A phenylalanine on a surface loop is the landmark of this site on the target, a protein acetyllysine N-acetyltransferase from Bacillales. A 78-residue minibinder lies against it, using its first helix, its third helix and its C-terminal tail. All structures and binding outcomes here are model predictions, not assay measurements.

Target sequence, possibly one domain of the protein: MNNDWQTIISVGVEGGSITLLGRELQPGEWVFKKSINEINLFDGEDETILSPQPTREVRTLKYPLPDPDEVDSWDRALQLLDRYPWPRLNPHKVHPAFRKKVWGALQKIGKQRKENTFDTFQFNRWVRLCFPGYSIEKVVLSTWLQNSKYTTILTGAGMSTESNIPDFRSKEGWWKNIDPRTVATTEALRNRYDLFHEFYSMRIKGLENCSPHKGHEVLASWEQKGLIQAIATQNVDGFHTAAGSRHVYELHGSIHKFRCDNCSFSSSKELFLTKVACSHCGGKLRTGIVLFGESLPETNWNSSLEHIRKSELVIVIGTSLEVFPASSLPQMTDGRTVYINYEMNDNRPKFDLVIKGKAGEVLQQLEEIL

Starting binder: MIRRIRNLLRLLRIMMRLLKRDGDDALYREVRKVYRDFNRTFQRNKDSMSEDELRKYRRTIRDKLEKLLRRMKPRDVR

The predicted pose of the binder on its target:
């Protein structure tokens, strides 16, 4: 079976201006990356190797694209071309292998200017072809997001690291040098309550100076615009809701909810922190966070499954997906699957699209493209 | 499509391991039967199936897996 990576990107990214599967590539849209070691320009006739320095830096270069409205004259075009790194776009400083192509493009612009017609679209196309400033993956995802009729987001701890909430699962983040998997348990709640209470009191107080970051706000804005329909989250911090998201399904409960462990009577943060007994039965108060050894909330779990099953696009942000059952959720969609994470685990499930980066940074960049 | 089907079969194996560890023998045996039936059929027929047949096959496994997940209480992983 032939995996035609170029065909998938043409259909998903450009909205069609090259005839592949009856689709056309839009003017000013990208030439594809054909392999890990080769970046190609396609000018309608020839492919040209753009990267004379075959490093990962060329694949990850993120130059701001010129605003089309900034390029309304030949002099302004020359100023913008001089800002970009090698090949430097003074035609006399361009590497000899690319000189003919760059010079040809500049001559076309000059002819249009001489005829009192300046085509900012064709200029921007040549700048993009010479200096790809955006990740192809982000452009593909922005297109998929705009075209999807039903999109669900799945988030984990990496979604909230930019809000300065530590991941206590790593040894560097351990409280009192204690593995949280031994304290965040039903056993610790029932048999070692002083330790349990101190641990969760530290976590509650640690959140008091944390707030949602721009990435949480982007997701809330996308929900408001109808671009996404639901967020399923492993996080307990409440930041999706605090940023304005409404369809949020908290798979591991909430640090902002409190109850008696014995009778389930609702309680408050203040009563928990003062370590008083339940007013109804004298039992121990606890957070609403799902502990190791407990079942996940059935309603939130079932709702997450239903949203993901309905989805044409599922975007996973900031989770390793090493822990069952969360690792099952993306596989339940018939739609496309996208993985956004700063750390890349070799054992993760395969996805249709992968973007390495911090959640907030990637989400802000996607918002700029949309 | 084959990749997506393999991912679902892997999830069934993970469920079997967790259910056996936790001593839920009745559900373990049901999941094991589902896994064996689908895996055998897939290995025998994968090279002869069209893309549309593979999509339908994947949906069949996914629907069965979803029903099994609803019956299996979500569990912590230690």
């Amino acid at each position: 079976m032939n995996n035609d990576w170029q065909t998938i990107i043409s259909v998903g990214v450009e909205g069609g201006s090259i005839t592949l599967l009856g689709r056309e590539l839009q003017p000013g849209e990208w030439v594809f990356k054909k392999s890990i070691n080769e970046i190609n320009l396609f000018d309608g006739e020839d492919e040209t190797i753009l990267s004379p320095q075959p490093t990962r830096e060329v694949r990850t270069l993120k130059y701001p694209l010129p605003d089309p409205d900034e390029v309304d004259s030949w002099d302004r075009a020359l100023q913008l071309l001089d800002r970009y790194p090698w090949p430097r776009l003074n035609p006399h400083k361009v590497h000899p292998a690319f000189r003919k192509k760059v010079w040809g493009a500049l001559q076309k612009i000059g002819k249009q200017r001489k005829e009192n017609t300046f085509d900012t679209f064709q200029f921007n196309r040549w700048v993009r072809l010479c200096f790809p400033g955006y990740s192809i993956e982000k452009v593909v995802l922005s297109t998929w997001l705009q075209n999807s009729k039903y999109t669900t987001i799945l988030t984990g701890a990496g979604m909230s690291t930019e809000s300065n909430i530590p991941d206590f699962r790593s040894k560097e983040g351990w409280w009192k040098n204690i593995d949280p998997r031994t304290v965040a348990t039903t056993e610790a709640l029932r048999n070692r309550y002083d330790l349990f209470h101190e641990f969760y009191s530290m976590r509650i107080k640690g959140l008091e100076n944390c707030s949602p970051h721009k990435g949480h706000e982007v997701l809330a804005s996308w929900e408001q615009k109808g671009l996404i329909q639901a967020i399923a989250t492993q996080n307990v911090d409440g930041f999706h809701t605090a940023a304005g998201s409404r369809h949020v399904y908290e798979l591991h409960g909430s640090i902002h909810k409190f109850r008696c462990d014995n009778c389930s009577f609702s309680s408050s943060k203040e009563l928990f922190l003062t370590k008083v007994a339940c007013s109804h039965c004298g039992g121990k108060l606890r957070t609403g966070i799902v502990l190791f050894g407990e079942s996940l909330p059935e309603t939130n779990w079932n709702s997450s499954l239903e949203h993901i099953r309905k989805s044409e696009l599922v975007i996973v942000i900031g989770t390793s997906l090493e822990v069952f059952p969360a690792s099952s959720l993306p596989q339940m969609t018939d739609g496309r699957t996208v993985y956004i994470n700063y750390e890349m685990n070799d054992n993760r499930p395969k996805f249709d699209l992968v973007i390495k980066g911090k959640a907030g940074e990637v989400l802000q960049q996607l918002e700029e493209i949309l | 499509m084959i990749r997506r089907i393999r991912n679902l079969l892997r999830l069934l194996r993970i469920m079997m391991r967790l259910l056996k560890r936790d001593g839920d023998d009745a559900l373990y045996r049901e999941v094991r039967k589902v896994y064996r039936d689908f895996n055998r059929t897939f290995q025998r027929n994968k090279d002869s199936m069209s893309e549309d047949e593979l999509r339908k096959y994947r949906r069949t496994i996914r629907d069965k897996l979803e029903k099994l997940l609803r019956r299996m209480k979500p569990r912590d992983v230690r």

That phenylalanine is the target's F324. Each variant carries one binder mutation and is compared with the parent, the best design so far.

## Variant 1: R78Y

Our model estimates that R78Y leaves binding essentially unchanged. At the tip of the tail, R78 hydrogen-bonds to the backbone of target R181, while tyrosine only grazes R169 and R181. That bond appears dispensable, and the parent stays.

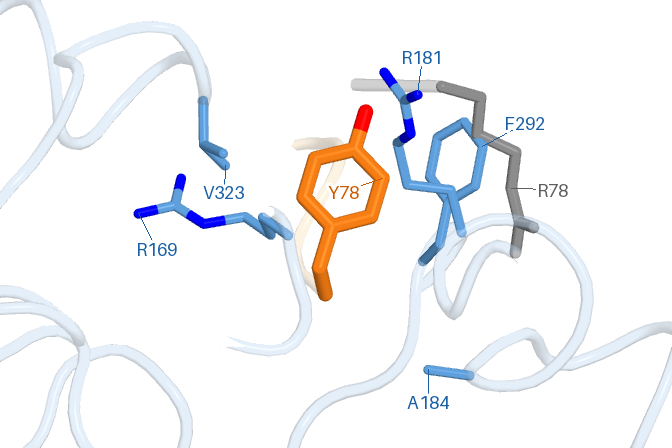
R78Y near target R169 and R181, with the old binder overlaid on the new pose, the old side chain gray, the new one orange and target residues blue. These views use one predicted model apiece and draw its polar contacts as dashes; only those that persist from model to model count as bonds in the text.

## Variant 2: R70Q

The binder with R70Q is predicted to bind about as avidly as the parent. In helix 3, R70 hydrogen-bonds to target N302, but the shorter glutamine finds no lasting partner. New backbone bonds from the tail to target L296 and F324 may compensate. The mutation is not kept.

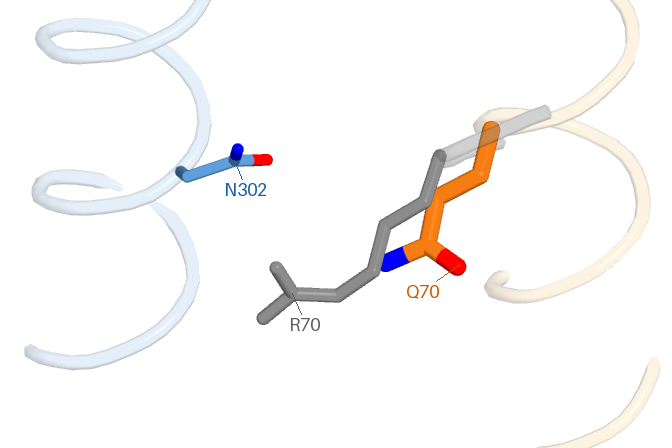
R70Q beside target N302.

## Variant 3: L69Y

In the prediction, the L69Y variant seems to bind less strongly than the parent. L69, in helix 3, rests against target F324 and M332. Tyrosine keeps F324, reaches W301 and hydrogen-bonds to S328, but gives up M332, and binder M72 loses F324. The ring may be too bulky here despite its new contacts, and it is dropped.

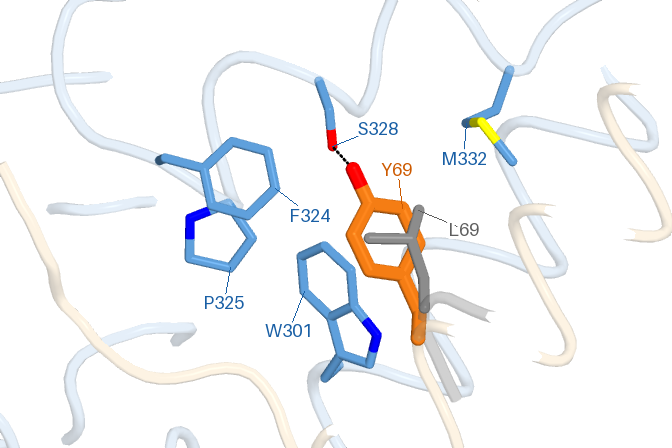
L69Y among target W301, F324, S328 and M332.

## Variant 4: E51W

Predicted binding after E51W is, tentatively, unchanged. Neither glutamate nor tryptophan at this helix 3 position holds a contact with the target, so the large hydrophobic ring adds nothing to the interface. The parent stays.

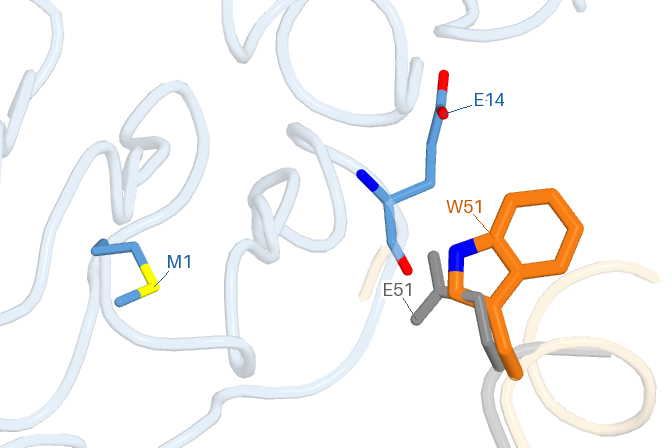
E51W, with target M1 and E14.

## Variant 5: E51Q

With E51Q, binding holds steady, per the model. Glutamine removes the charge while keeping the size, and it too has no stable target partner. Position 51 appears to lie outside the interface, and E51 remains.

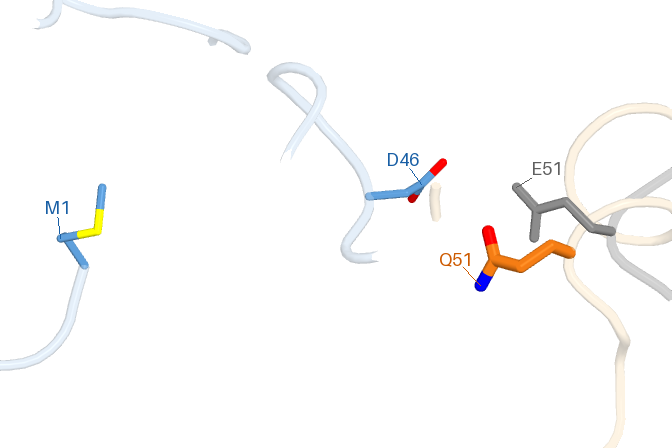
E51Q, with target M1 and D46.

## Variant 6: L69W

Our model estimates that L69W diminishes binding. Tryptophan keeps target F324 and trades M332 for P325. Binder M72 and V77 both lose F324, and P74 loses target L296. As with tyrosine, a large ring seems to crowd the neighboring tail, so the mutation is discarded.

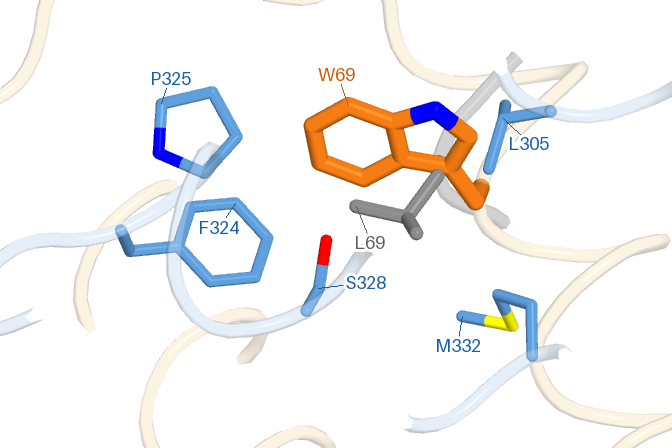
L69W among target F324, P325 and M332.

## Variant 7: L69V

The binder with L69V should, by prediction, bind far more avidly than the parent. Valine also gives up target M332, but nestles against W301, F324 and P325. Binder V77 loses F324, while M72 keeps it.

All three replacements lose M332, so that loss cannot explain their different outcomes. Size is the likelier reason: a compact hydrophobic side chain may let helix 3 settle where an aromatic ring cannot. This variant becomes the parent.

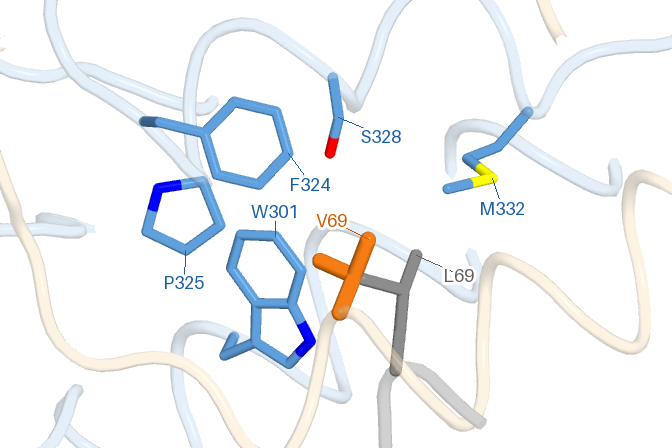
L69V among target W301, F324, P325 and M332.

## Variant 8: R3W

The R3W variant seems to bind more strongly than the parent in the model. At the start of helix 1, R3 leans on target K350, whereas tryptophan spreads across K350, F351 and D352. Binder N7 also gains target P349, and E66 gains M332. The broad ring probably covers this loop better than a flexible arginine, which also shares the lysine's positive charge. R3W is carried forward.

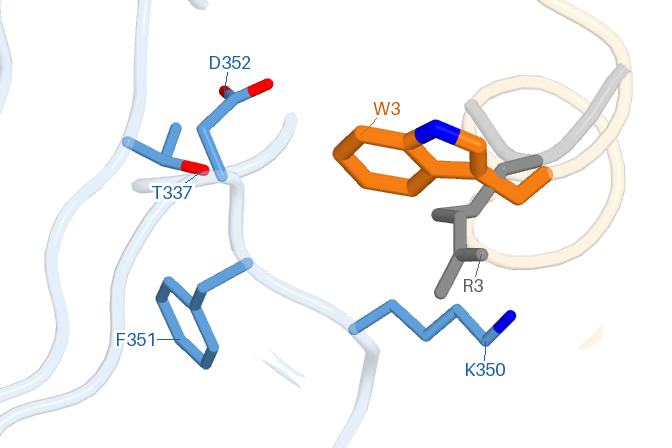
R3W beside target K350, F351 and D352.

## Variant 9: P74A

Computed binding after P74A is, tentatively, improved. In the parent's tail, P74 lies against target S295 and L296. Alanine instead touches F292 and makes backbone-to-backbone hydrogen bonds with G293 and E294. Unlike proline, it has an amide hydrogen to donate and a less restricted backbone, which may let the tail pair with this loop.

Binder L11 and I14 gain target F324 as V69 loses it, and R78 gives up a salt bridge to E322. P74A joins L69V and R3W in the parent.

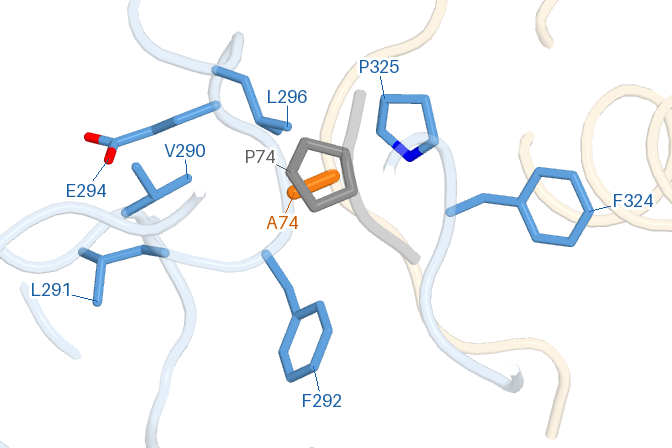
P74A beside target F292, E294 and L296.

## Variant 10: M15F

With M15F, binding drops, per the model. In helix 1, M15 only brushes target F324, and phenylalanine makes fuller contact. However, the binder shifts its pose: K73 stops resting against target G293 and E294, and A74 leaves F292. The added bulk may gain local contact at the tail's expense. M15 stays.

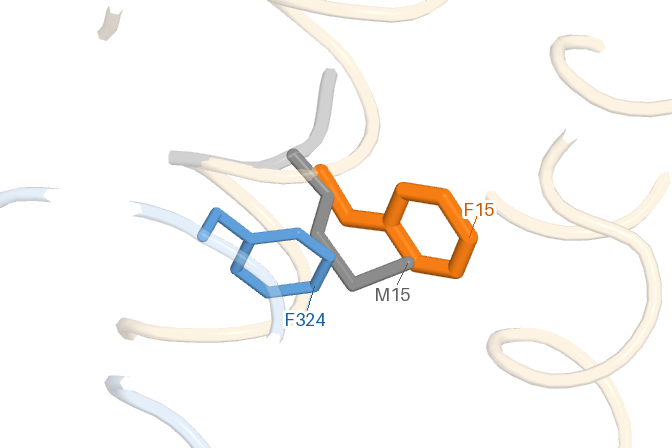
M15F beside target F324.

## Variant 11: R59Q

Our model estimates that R59Q makes little difference to binding. R59, in helix 3, forms a salt bridge with target D334, which neutral glutamine hardly reaches. Binder R58 and R62 also pair with D334, perhaps making this bridge redundant. The parent is unchanged.

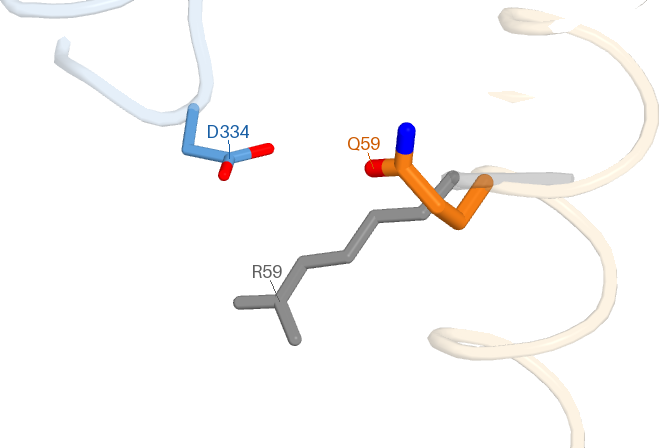
R59Q beside target D334.

## Variant 12: R75V

The binder with R75V is expected to bind about as avidly as the parent. This tail position hydrogen-bonds to target F324 from backbone to backbone, and valine keeps that bond. The arginine side chain seems to contribute little, but the mutation is not adopted.

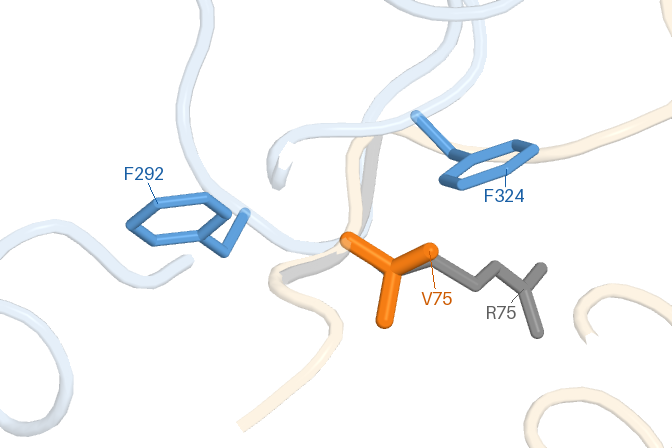
R75V near target F292 and F324.

## Variant 13: R75S

The R75S variant seems, as modelled, to bind about as strongly as the parent. Serine preserves the same backbone bond to target F324. Charged, hydrophobic and small polar residues all serve, suggesting that the main chain does the work. R75 remains.

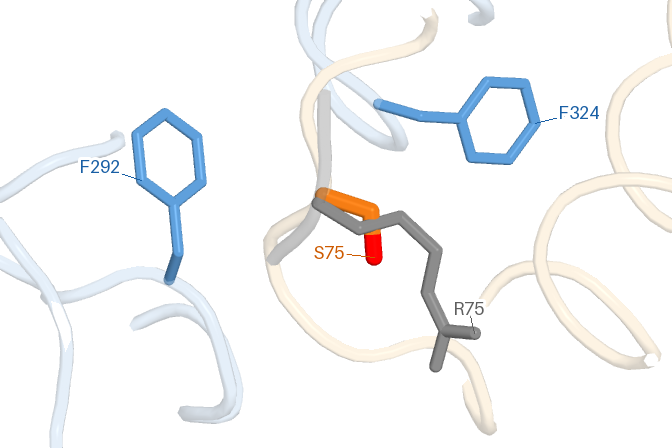
R75S near target F292 and F324.

## Variant 14: D76R

Predicted binding after D76R is, tentatively, unchanged. In the tail, D76 forms salt bridges with target R169 and R181 and touches F292, though it sits near the like-charged E322. Arginine abandons those bridges, lies against H252, V290, F292, L296 and V323, and hydrogen-bonds to the backbone of V290, G293 and E294. Meanwhile, binder L11 and I14 lose target F324. Gains and losses may cancel, and D76 stays.

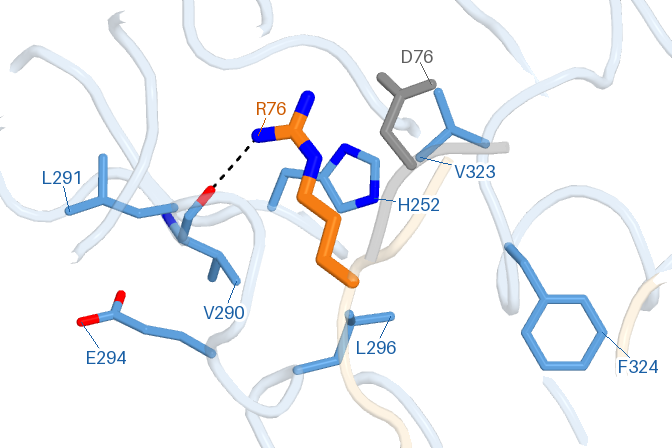
D76R among target H252, V290, L296 and V323, with the old binder overlaid on the new pose.

## Variant 15: R59K

With R59K, binding holds level, per the model. Lysine keeps the positive charge but, like glutamine, makes only marginal contact with target D334. This again suggests that the salt bridge from position 59 is optional. The parent stays.

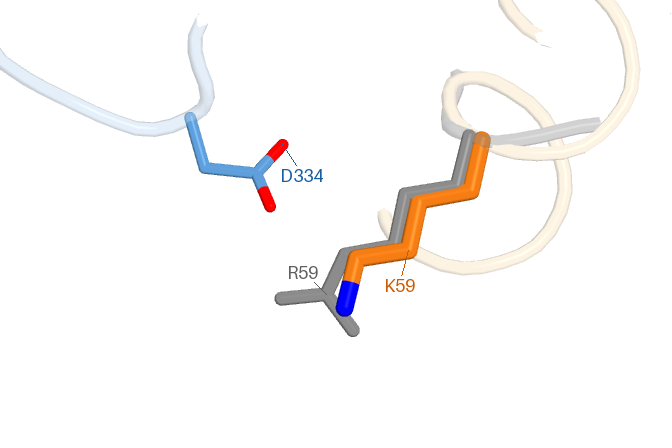
R59K beside target D334.

## Variant 16: N7K

Our model estimates that N7K weakens binding. In helix 1, N7 fits against target Q331 and P349 and hydrogen-bonds to Q331 and the K350 backbone. Lysine retains only the bond to Q331. Binder I14, V69 and A74 also lose target F324, P325 and F292, respectively. Asparagine's short amide probably links the two sides of this spot in a way a long amine cannot. The mutation is dropped.

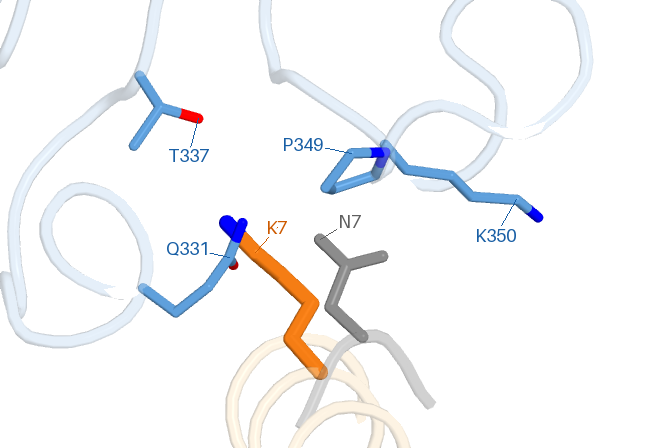
N7K among target Q331, P349 and K350.

## What the target wants

The best design carries R3W, L69V and P74A. It is predicted to bind far better than the start, and its interface is modelled with confidence.

Final binder: MIWRIRNLLRLLRIMMRLLKRDGDDALYREVRKVYRDFNRTFQRNKDSMSEDELRKYRRTIRDKLEKLVRRMKARDVR

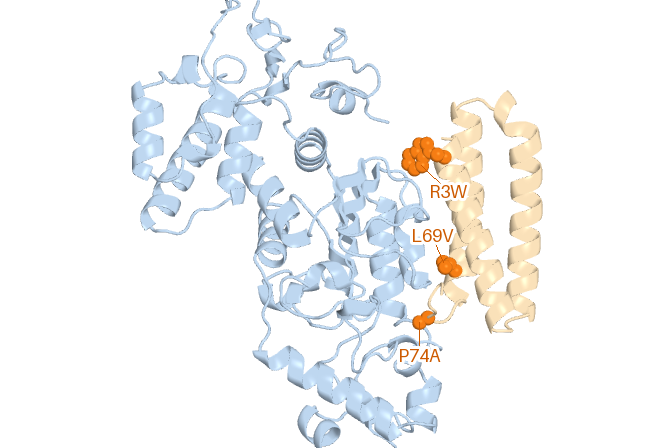
The final complex, with the target pale blue, the binder pale orange and the side chains that differ from the start as orange spheres.

The predictions favor a compact hydrophobic residue at binder position 69, against target W301 and P325, and a broad aromatic at position 3, over K350 to D352. They favor asparagine at position 7, linking Q331 to the K350 backbone, and alanine over proline at 74, where the tail pairs with the G293 and E294 backbone.

In the final model, binder L11, I14 and L18 surround target F324, and L65 covers M332. Binder R4 pairs with target D352, R58 and R62 with D334, and D63 and E66 with R309. These positions were not mutated, so their need for hydrophobic or complementary charged side chains is inferred from contacts alone.

Positions 51, 59, 70, 75, 76 and 78 tolerate the substitutions tried, with no clear predicted gain. The predictions disfavor large rings at 69, phenylalanine at 15 and lysine at 7. Around target F324, fit appears to matter more than added bulk.